# Reading an Acidic, Aromatic Patch: Single Changes to a Minibinder

One tryptophan stands out on this target: a broad aromatic side chain on a strand, in a neighborhood rich in acidic residues. The target is an Imm8 family immunity protein from Pirellulaceae, and the binder is a minibinder of 66 residues. The structures and every effect on binding came from a prediction model's scoring of the interface, not from laboratory measurement, so whether any of these designs binds is unknown.

Target sequence: MRAEIHHLESNDHVDWNAFLQYQSPDPYDDFGWFHLTVGATDVLGGNDFQVCVATPRAVGRIKHDKFVPGILVDQYDAATVEKAIRDRVESVCGHSWEELVGQLRVFMQWEYEGMAGS

Starting binder sequence: EVREARVMVAVGPETRAWAHLPGDPEYLRLRLTETEPDAIVAAVAAEFRRRGVDVSPTIVSLRPAR

In silico complex, binder last:
Amino acid sequence: MRAEIHHLESNDHVDWNAFLQYQSPDPYDDFGWFHLTVGATDVLGGNDFQVCVATPRAVGRIKHDKFVPGILVDQYDAATVEKAIRDRVESVCGHSWEELVGQLRVFMQWEYEGMAGS
Amino acid sequence: EVREARVMVAVGPETRAWAHLPGDPEYLRLRLTETEPDAIVAAVAAEFRRRGVDVSPTIVSLRPAR
Repeated sequence: MRAEIHHLESNDHVDWNAFLQYQSPDPYDDFGWFHLTVGATDVLGGNDFQVCVATPRAVGRIKHDKFVPGILVDQYDAATVEKAIRDRVESVCGHSWEELVGQLRVFMQWEYEGMAGS
Repeated sequence: EVREARVMVAVGPETRAWAHLPGDPEYLRLRLTETEPDAIVAAVAAEFRRRGVDVSPTIVSLRPAR
């Protein structure tokens, strides 16, 4: 089975179109957090995740976080960021939902992160 | 009966809350003016109650926006 993005939004913008129109003041030094619902082709529903997308220069100024730098990009423009998220998540394959989550939670905060058995 | 709802939150000029009942495929996505955890929990519970569901929300993630 393969991971599928069922929903993707920016934590920082009113809607996805607003994010797509965002022009970074410095595209070599920027970051953002994104909220995803990720499922699989063979599984109803999915789970929610938070991911940070950052340029290398931005990583040092982000408050310490286990999930930083989630995904690195060379330039923080909307098209580059969206492609990086989709490519990274949709490259995840496994034999079960548990295997997919195990790979996804390496770079994203899973909604069940820190719970017993997580 | 009161169900447990899990809530992920991004706090900023507009608070975003994503609330989930385990076992339910649908997530509730909210935009709130509240910034304090107790007020956010109350707002989520109120929205579920408007939908006919009594929940006990727990914030499991709290992040600043940008």

The tryptophan is the target's Trp33. In the starting model, the binder's Arg63 lay against it while pairing with the target's Asp65. Nearby, the binder's Trp18 met Glu9 and His35, and its Met8 covered His35, Asp48 and Gln50. At the binder's end, Arg66 reached Asp12 and Asp30. Each round below tested one change against the parent, the best design so far.

## Round 1: Pro64 to Arg

With Pro64 to Arg introduced, the predicted affinity of the binder for the target fell, so the parent stayed as it was. Pro64 sat on the binder's last strand without a steady target contact, and the arginine found none either. Elsewhere, the binder's Arg66 lost its backbone hydrogen bond to the target's Asp12 and its packing there, but gained packing on Phe31. These mixed shifts do not clearly explain the loss.

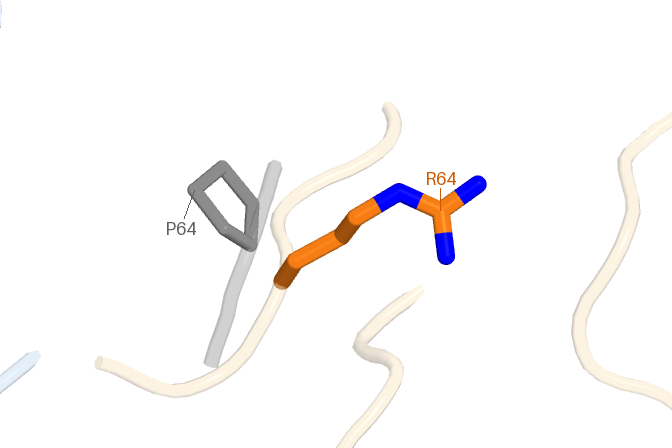
Close-up of Pro64 to Arg, with the old side chain gray and the new one orange; no target residue, which would be blue, is close enough to be drawn. Only one of the repeated predictions is pictured each time, with dashes for its possible hydrogen bonds; the text follows the consensus of the predictions, so the two can differ.

## Round 2: Arg63 to Gln

In comparison to the parent, the binder carrying Arg63 to Gln showed a predicted loss of affinity for the target, and it was set aside. Arg63, on the last strand, had packed on the target's Trp33, formed a salt bridge with Asp65 and hydrogen bonded to Gln109. Glutamine still packed on Trp33 and gained a hydrogen bond to Asn11, but the other two contacts went. A neutral side chain cannot form a salt bridge with Asp65, which probably contributed to the loss.

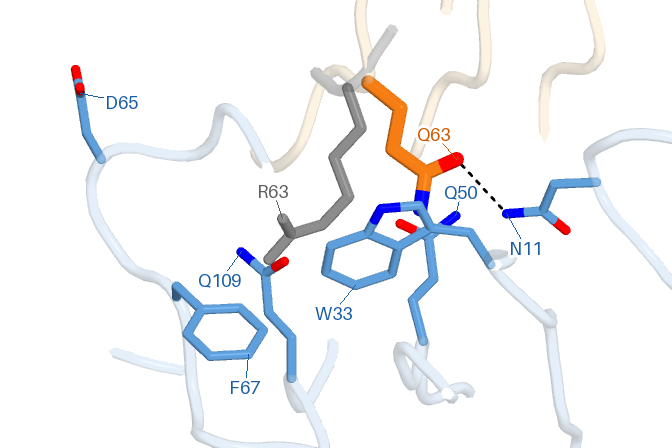
Close-up of Arg63 to Gln, with the target's Asn11, Trp33, Gln50, Asp65, Phe67 and Gln109.

## Round 3: Pro13 to Arg

Introducing Pro13 to Arg into the binder raised its predicted affinity for the target, and the changed design became the new parent. Pro13 lay in a loop and had no steady contact. Arginine made only a slight one, with the target's Asp12, where opposite charges may have helped a little. The binder's Ala65 also came to pack on Asn11 and Asp12, while Arg29 lost a hydrogen bond to His7 and Arg66 lost its backbone bond to Asp12. So thin a contact leaves the gain only partly explained.

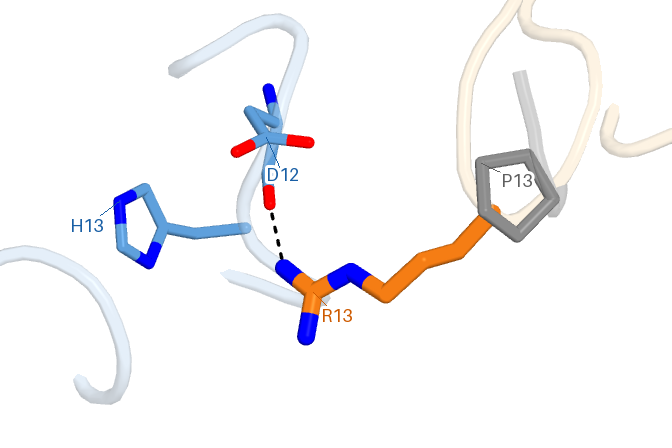
Close-up of Pro13 to Arg, with the target's Asp12 and His13.

## Round 4: Tyr27 to Arg

The Tyr27 to Arg mutant was predicted to bind the target more avidly than the parent, and it took over that role. Tyr27 sat in a loop, hydrogen bonded to the backbone of the target's Gly46 and packed on Asp48. Arginine kept both contacts and added salt bridges with Asp48 and Glu111. A positive charge facing two acids is a plausible source of the gain. The binder's Arg66 also regained its backbone hydrogen bond to Asp12, so the new charge may not deserve all the credit.

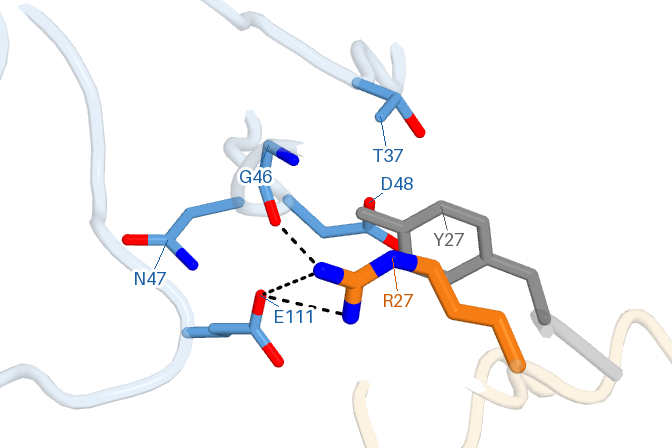
Close-up of Tyr27 to Arg, with the target's Thr37, Gly46, Asn47, Asp48 and Glu111.

## Round 5: Arg27 to Ser

With Arg27 to Ser introduced, the predicted affinity of the binder for the target rose again, and this design became the parent. The same loop position now carried a short, neutral side chain. Both salt bridges disappeared, along with the contacts to Gly46, leaving a single hydrogen bond to the target's Asp48. The binder's Met8 gained packing on Asp48, while His20 lost a hydrogen bond to Tyr112. The contact list alone would not suggest a gain; perhaps a small polar group simply suits this spot better than a long one.

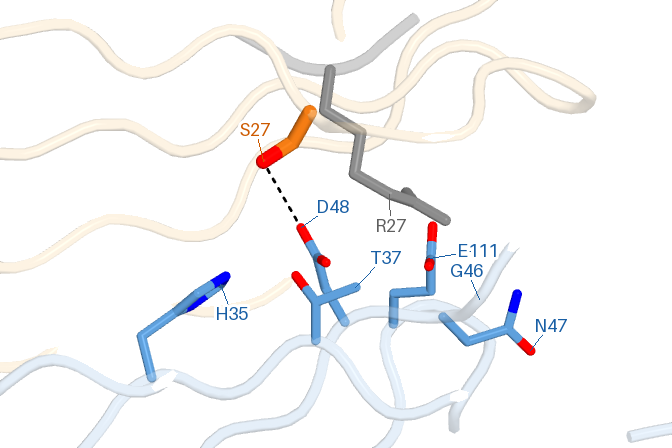
Close-up of Arg27 to Ser, with the target's His35, Thr37, Gly46, Asn47, Asp48 and Glu111.

## Round 6: Trp18 to Ser

In comparison to the parent, the binder carrying Trp18 to Ser showed a large predicted loss of affinity for the target and was not kept. Trp18, on the second strand, had hydrogen bonded to the target's Glu9 and packed on Glu9, Asn11 and His35. Serine packed only on His35, with hydrogen bonds to His35 and Asp48. Those new polar contacts probably could not replace the broad aromatic surface that was lost.

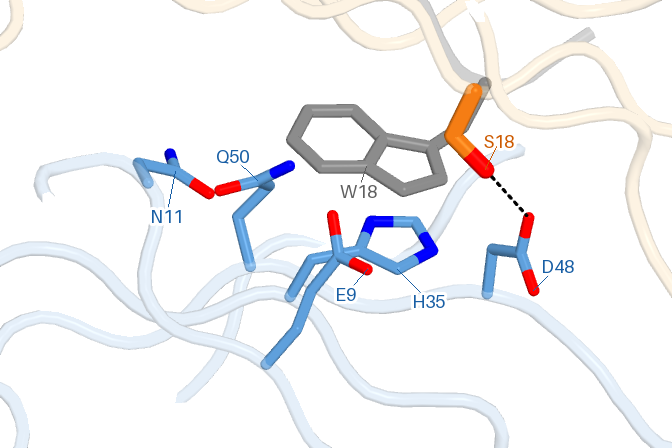
Close-up of Trp18 to Ser, with the target's Glu9, Asn11, His35, Asp48 and Gln50.

## Round 7: Arg29 to Tyr

Introducing Arg29 to Tyr into the binder left its predicted affinity for the target about the same, so the parent was retained. Arg29, on the third strand, packed on the target's His7. Tyrosine gave that up for a hydrogen bond to the backbone of Val14. Nearby, the binder's Arg16 lost its salt bridge with Glu9 but gained other contacts. One modest contact replaced another, which may be why little changed.

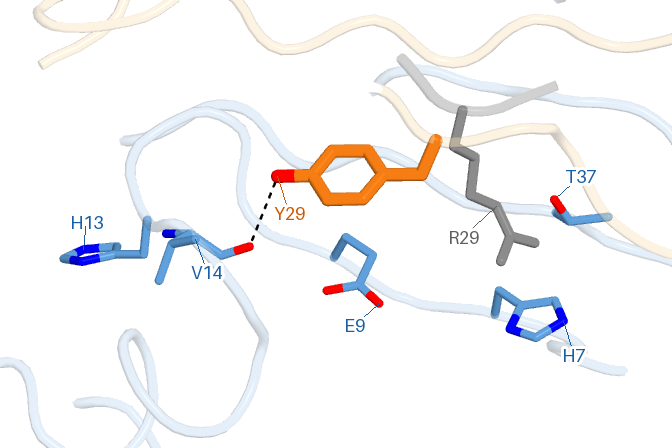
Close-up of Arg29 to Tyr, with the target's His7, Glu9, His13, Val14 and Thr37.

## Round 8: Ser61 to Asp

The Ser61 to Asp mutant was predicted to bind the target far less avidly than the parent, which therefore stayed in place. Ser61, on the last strand, had hydrogen bonded to the target's Gln109. Aspartate made no steady contact, and the whole binder shifted in the model. The neighboring Val60 lost its own backbone bond to Gln109, and Trp18 no longer packed on Asn11. A negative charge may be poorly tolerated here, though the shift makes the cause hard to isolate.

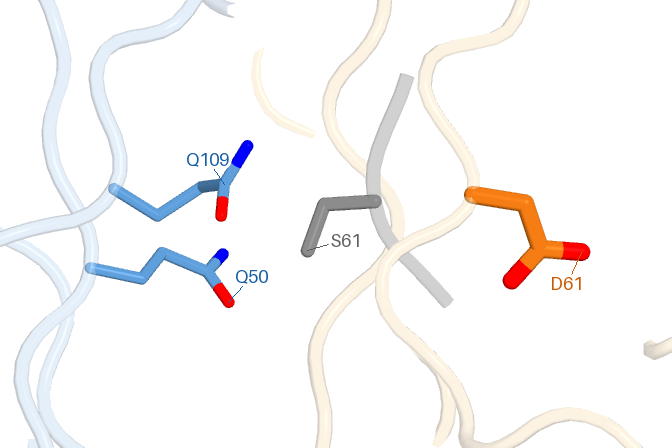
Close-up of Ser61 to Asp, with the target's Gln50 and Gln109.

## Round 9: Met8 to Leu

With Met8 to Leu introduced, the predicted affinity of the binder for the target fell, and the parent was unchanged. Met8, on the first strand, had packed on the target's His35, Asp48, Phe49, Gln50, Gln109 and Glu111. Leucine kept only Asp48 and Gln50. It is just as greasy, so the likelier problem is the lost packing. Val60's backbone hydrogen bond to Gln109 went too.

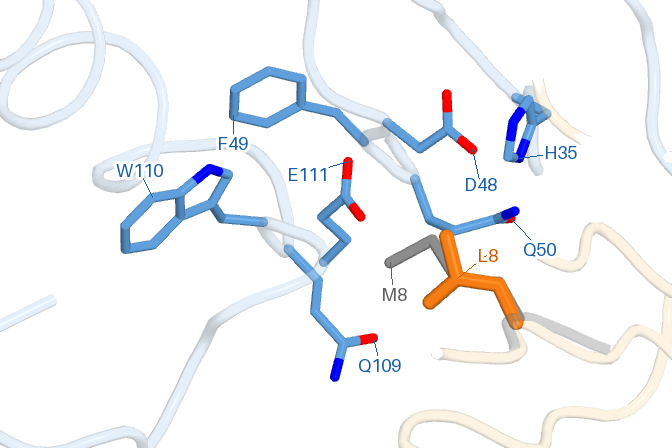
Close-up of Met8 to Leu, with the target's His35, Asp48, Phe49, Gln50, Gln109, Trp110 and Glu111.

## Round 10: Ser61 to His

In comparison to the parent, the binder carrying Ser61 to His showed a predicted loss of affinity for the target, and it went no further. Histidine exchanged serine's hydrogen bond to the target's Gln109 for one to Gln50, and packed on both residues. Val60's backbone bond to Gln109 was lost. More contact did not mean better predicted binding; the larger ring may fit less comfortably.

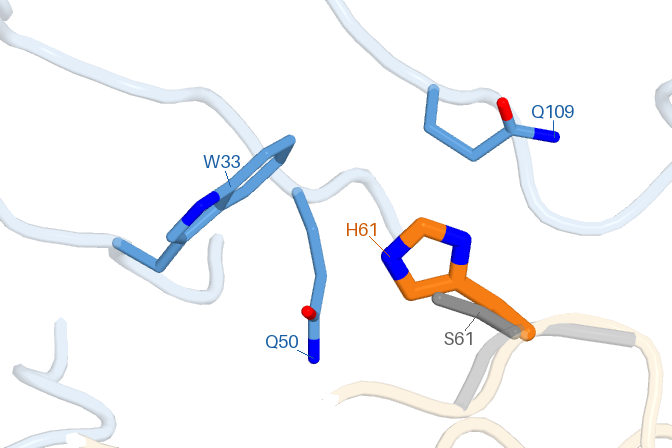
Close-up of Ser61 to His, with the target's Trp33, Gln50 and Gln109.

## Round 11: Ser61 to Thr

Introducing Ser61 to Thr into the binder kept its predicted affinity for the target about level, so the parent carried on. Threonine preserved the hydrogen bond to the target's Gln109 and added packing on it. In exchange, the binder's Arg66 lost a hydrogen bond to Tyr22. Threonine keeps serine's hydroxyl and adds only a methyl group, which fits so small an effect.

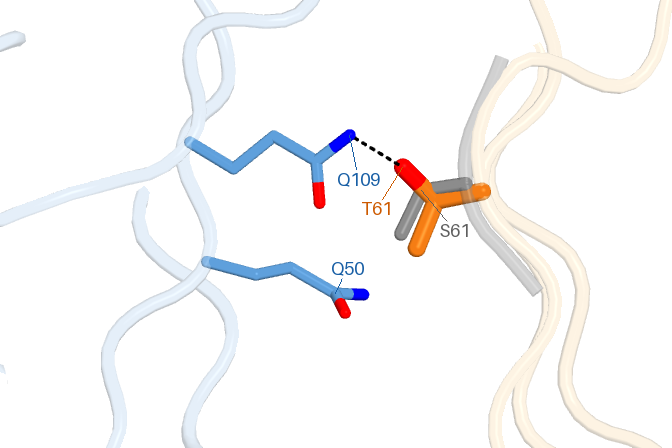
Close-up of Ser61 to Thr, with the target's Gln50 and Gln109.

## Round 12: Ser61 to Glu

The Ser61 to Glu mutant was predicted to bind the target less avidly than the parent and was dropped. Glutamate packed on the target's Gln109 but did not hydrogen bond to it. Val60's backbone bond to Gln109 and Met8's packing on Asp48 were also lost. The hydroxyl group was gone and a negative charge had arrived, and either could have contributed.

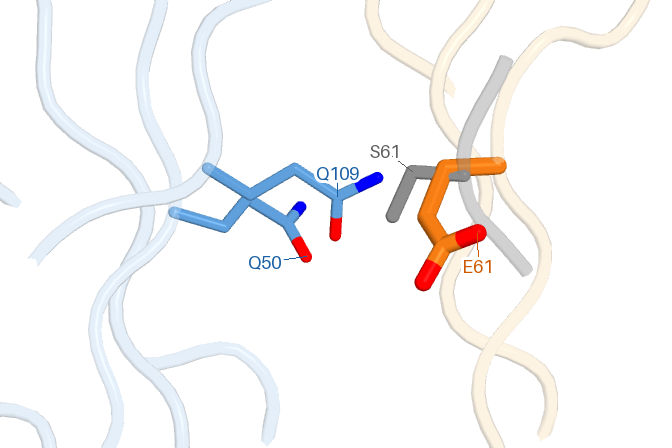
Close-up of Ser61 to Glu, with the target's Gln50 and Gln109.

## Round 13: Asp24 to Glu

With Asp24 to Glu introduced, the predicted affinity of the binder for the target held roughly steady, and the parent remained. Asp24 sat in a loop without a steady target contact, and glutamate made none either. The charge was the same and the side chain only slightly longer, so a flat result is unsurprising.

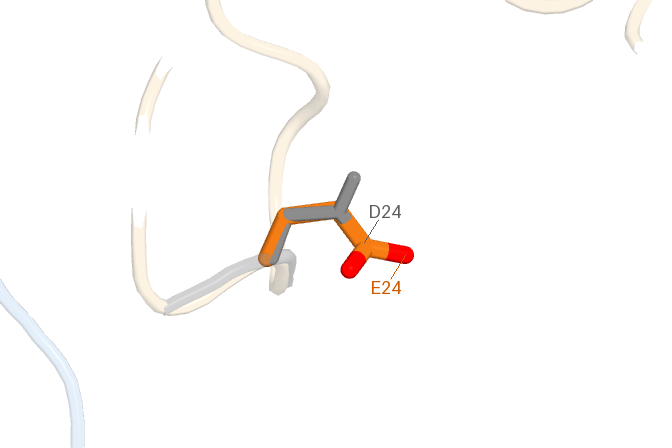
Close-up of Asp24 to Glu, with no target residue close enough to be drawn.

## Round 14: Trp18 to Gln

In comparison to the parent, the binder carrying Trp18 to Gln showed a large predicted loss of affinity for the target, leaving the parent in place. Glutamine packed on the target's His35 and Asp48 and hydrogen bonded to Asp48 and the backbone of Leu36. Contact with Glu9 and Asn11 vanished, and Met8 no longer packed on His35. Polar contacts again appear to have been a poor substitute for a large aromatic ring.

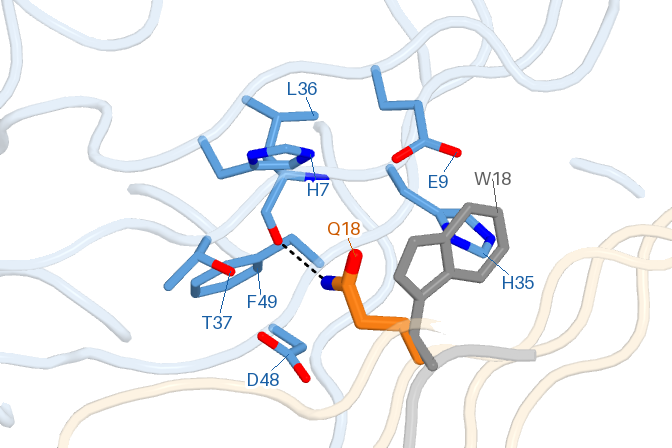
Close-up of Trp18 to Gln, with the target's His7, Glu9, His35, Leu36, Thr37, Asp48 and Phe49.

## Round 15: Met8 to Ile

Introducing Met8 to Ile into the binder left its predicted affinity for the target about the same, so the parent was kept. Isoleucine packed on the target's His35, Gln50 and Glu111, giving up Asp48, Phe49 and Gln109. Backbone hydrogen bonds from Val60 to Gln109 and from Arg66 to Asp12 were lost as well. Unlike leucine, isoleucine held on to His35 and Glu111, which may be why it fared better.

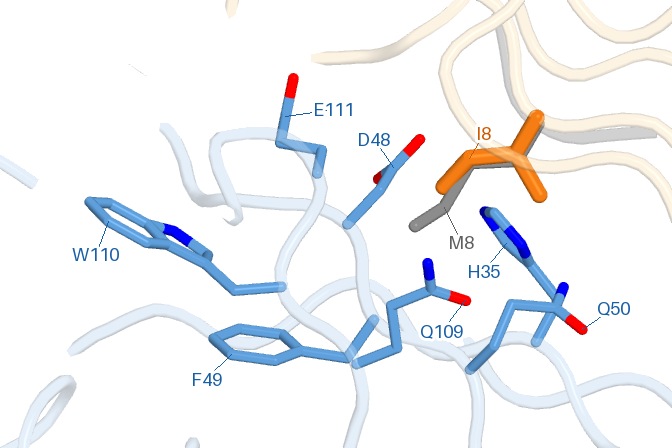
Close-up of Met8 to Ile, with the target's His35, Asp48, Phe49, Gln50, Gln109, Trp110 and Glu111.

## Round 16: Ala65 to Phe

The Ala65 to Phe mutant was predicted to bind the target far less avidly than the parent, and it was not adopted. Ala65, in the loop at the binder's end, packed on the target's Asn11, and phenylalanine did the same. However, the adjacent Arg66 lost its salt bridge with Asp12. The bulky ring may have disturbed that pairing.

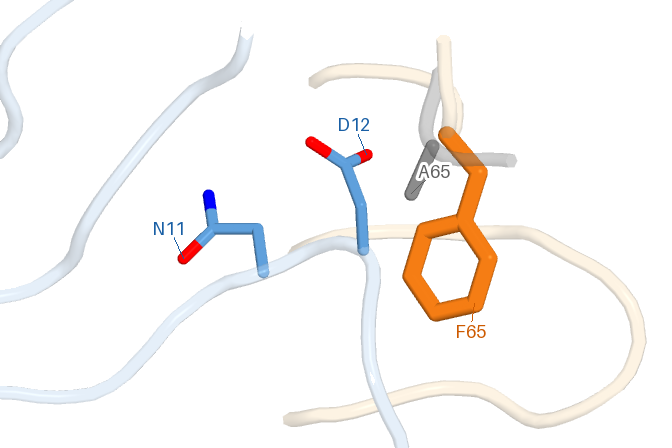
Close-up of Ala65 to Phe, with the target's Asn11 and Asp12.

## Round 17: Arg63 to His

With Arg63 to His introduced, the predicted affinity of the binder for the target fell sharply, and the parent stood. Histidine still packed on the target's Trp33 and hydrogen bonded to Gln109, but the salt bridge with Asp65 was gone, as it was with glutamine. That shared loss suggests the charge pairing matters, though it does not explain why histidine fared worse.

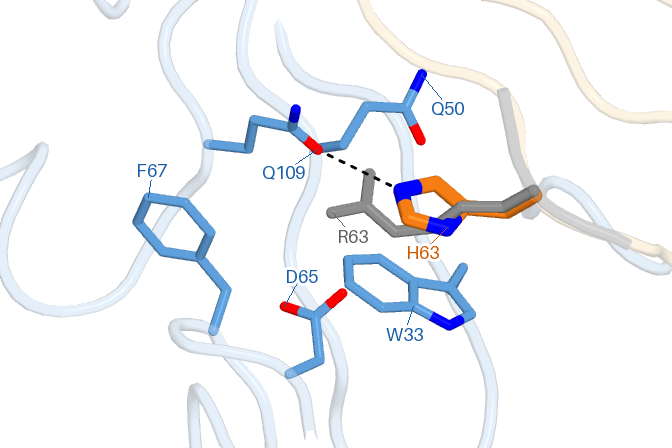
Close-up of Arg63 to His, with the target's Trp33, Gln50, Asp65, Phe67 and Gln109.

## The best design

The overall best was the parent from Round 5, carrying Pro13 to Arg and Tyr27 to Ser. It was predicted to bind far more strongly than the starting design.

Final binder sequence: EVREARVMVAVGRETRAWAHLPGDPESLRLRLTETEPDAIVAAVAAEFRRRGVDVSPTIVSLRPAR

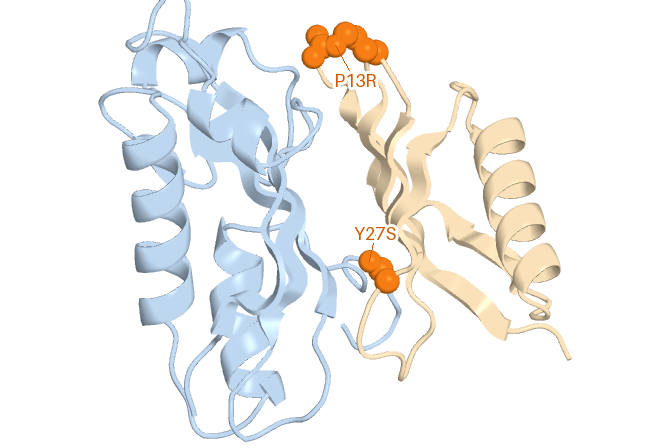
The whole final complex, with the target pale blue, the binder pale orange, and the changed side chains at positions 13 and 27 as orange spheres.

## What this target wants from a binder

The predictions favor a large aromatic at binder position 18, set against the target's Glu9, Asn11 and His35; both small and polar replacements cost dearly. They favor arginine at position 63, where it can lie on Trp33 and pair with Asp65. Position 8 wants a greasy side chain that keeps touching His35 and Glu111: methionine and isoleucine served about equally, leucine less well.

At position 61, a small hydroxyl side chain facing Gln109 is preferred. Serine and threonine were near equals, while histidine and both acids were worse. Position 27, beside Asp48, favored serine over arginine and arginine over tyrosine, so even a well-placed salt bridge was not the best answer there. Arginine at position 13 helped, for reasons its slight contact with Asp12 only partly shows.

Position 65 is best kept small, beside an Arg66 that reaches Asp12 and Asp30 but was never varied itself. Proline is the safer choice at position 64, though the contacts do not say why. Positions 24 and 29 tolerated the single change tried at each. Above all, the predictions advise against trading away the aromatic at 18 or the charge at 63 for new hydrogen bonds, and against judging a change by its number of contacts alone.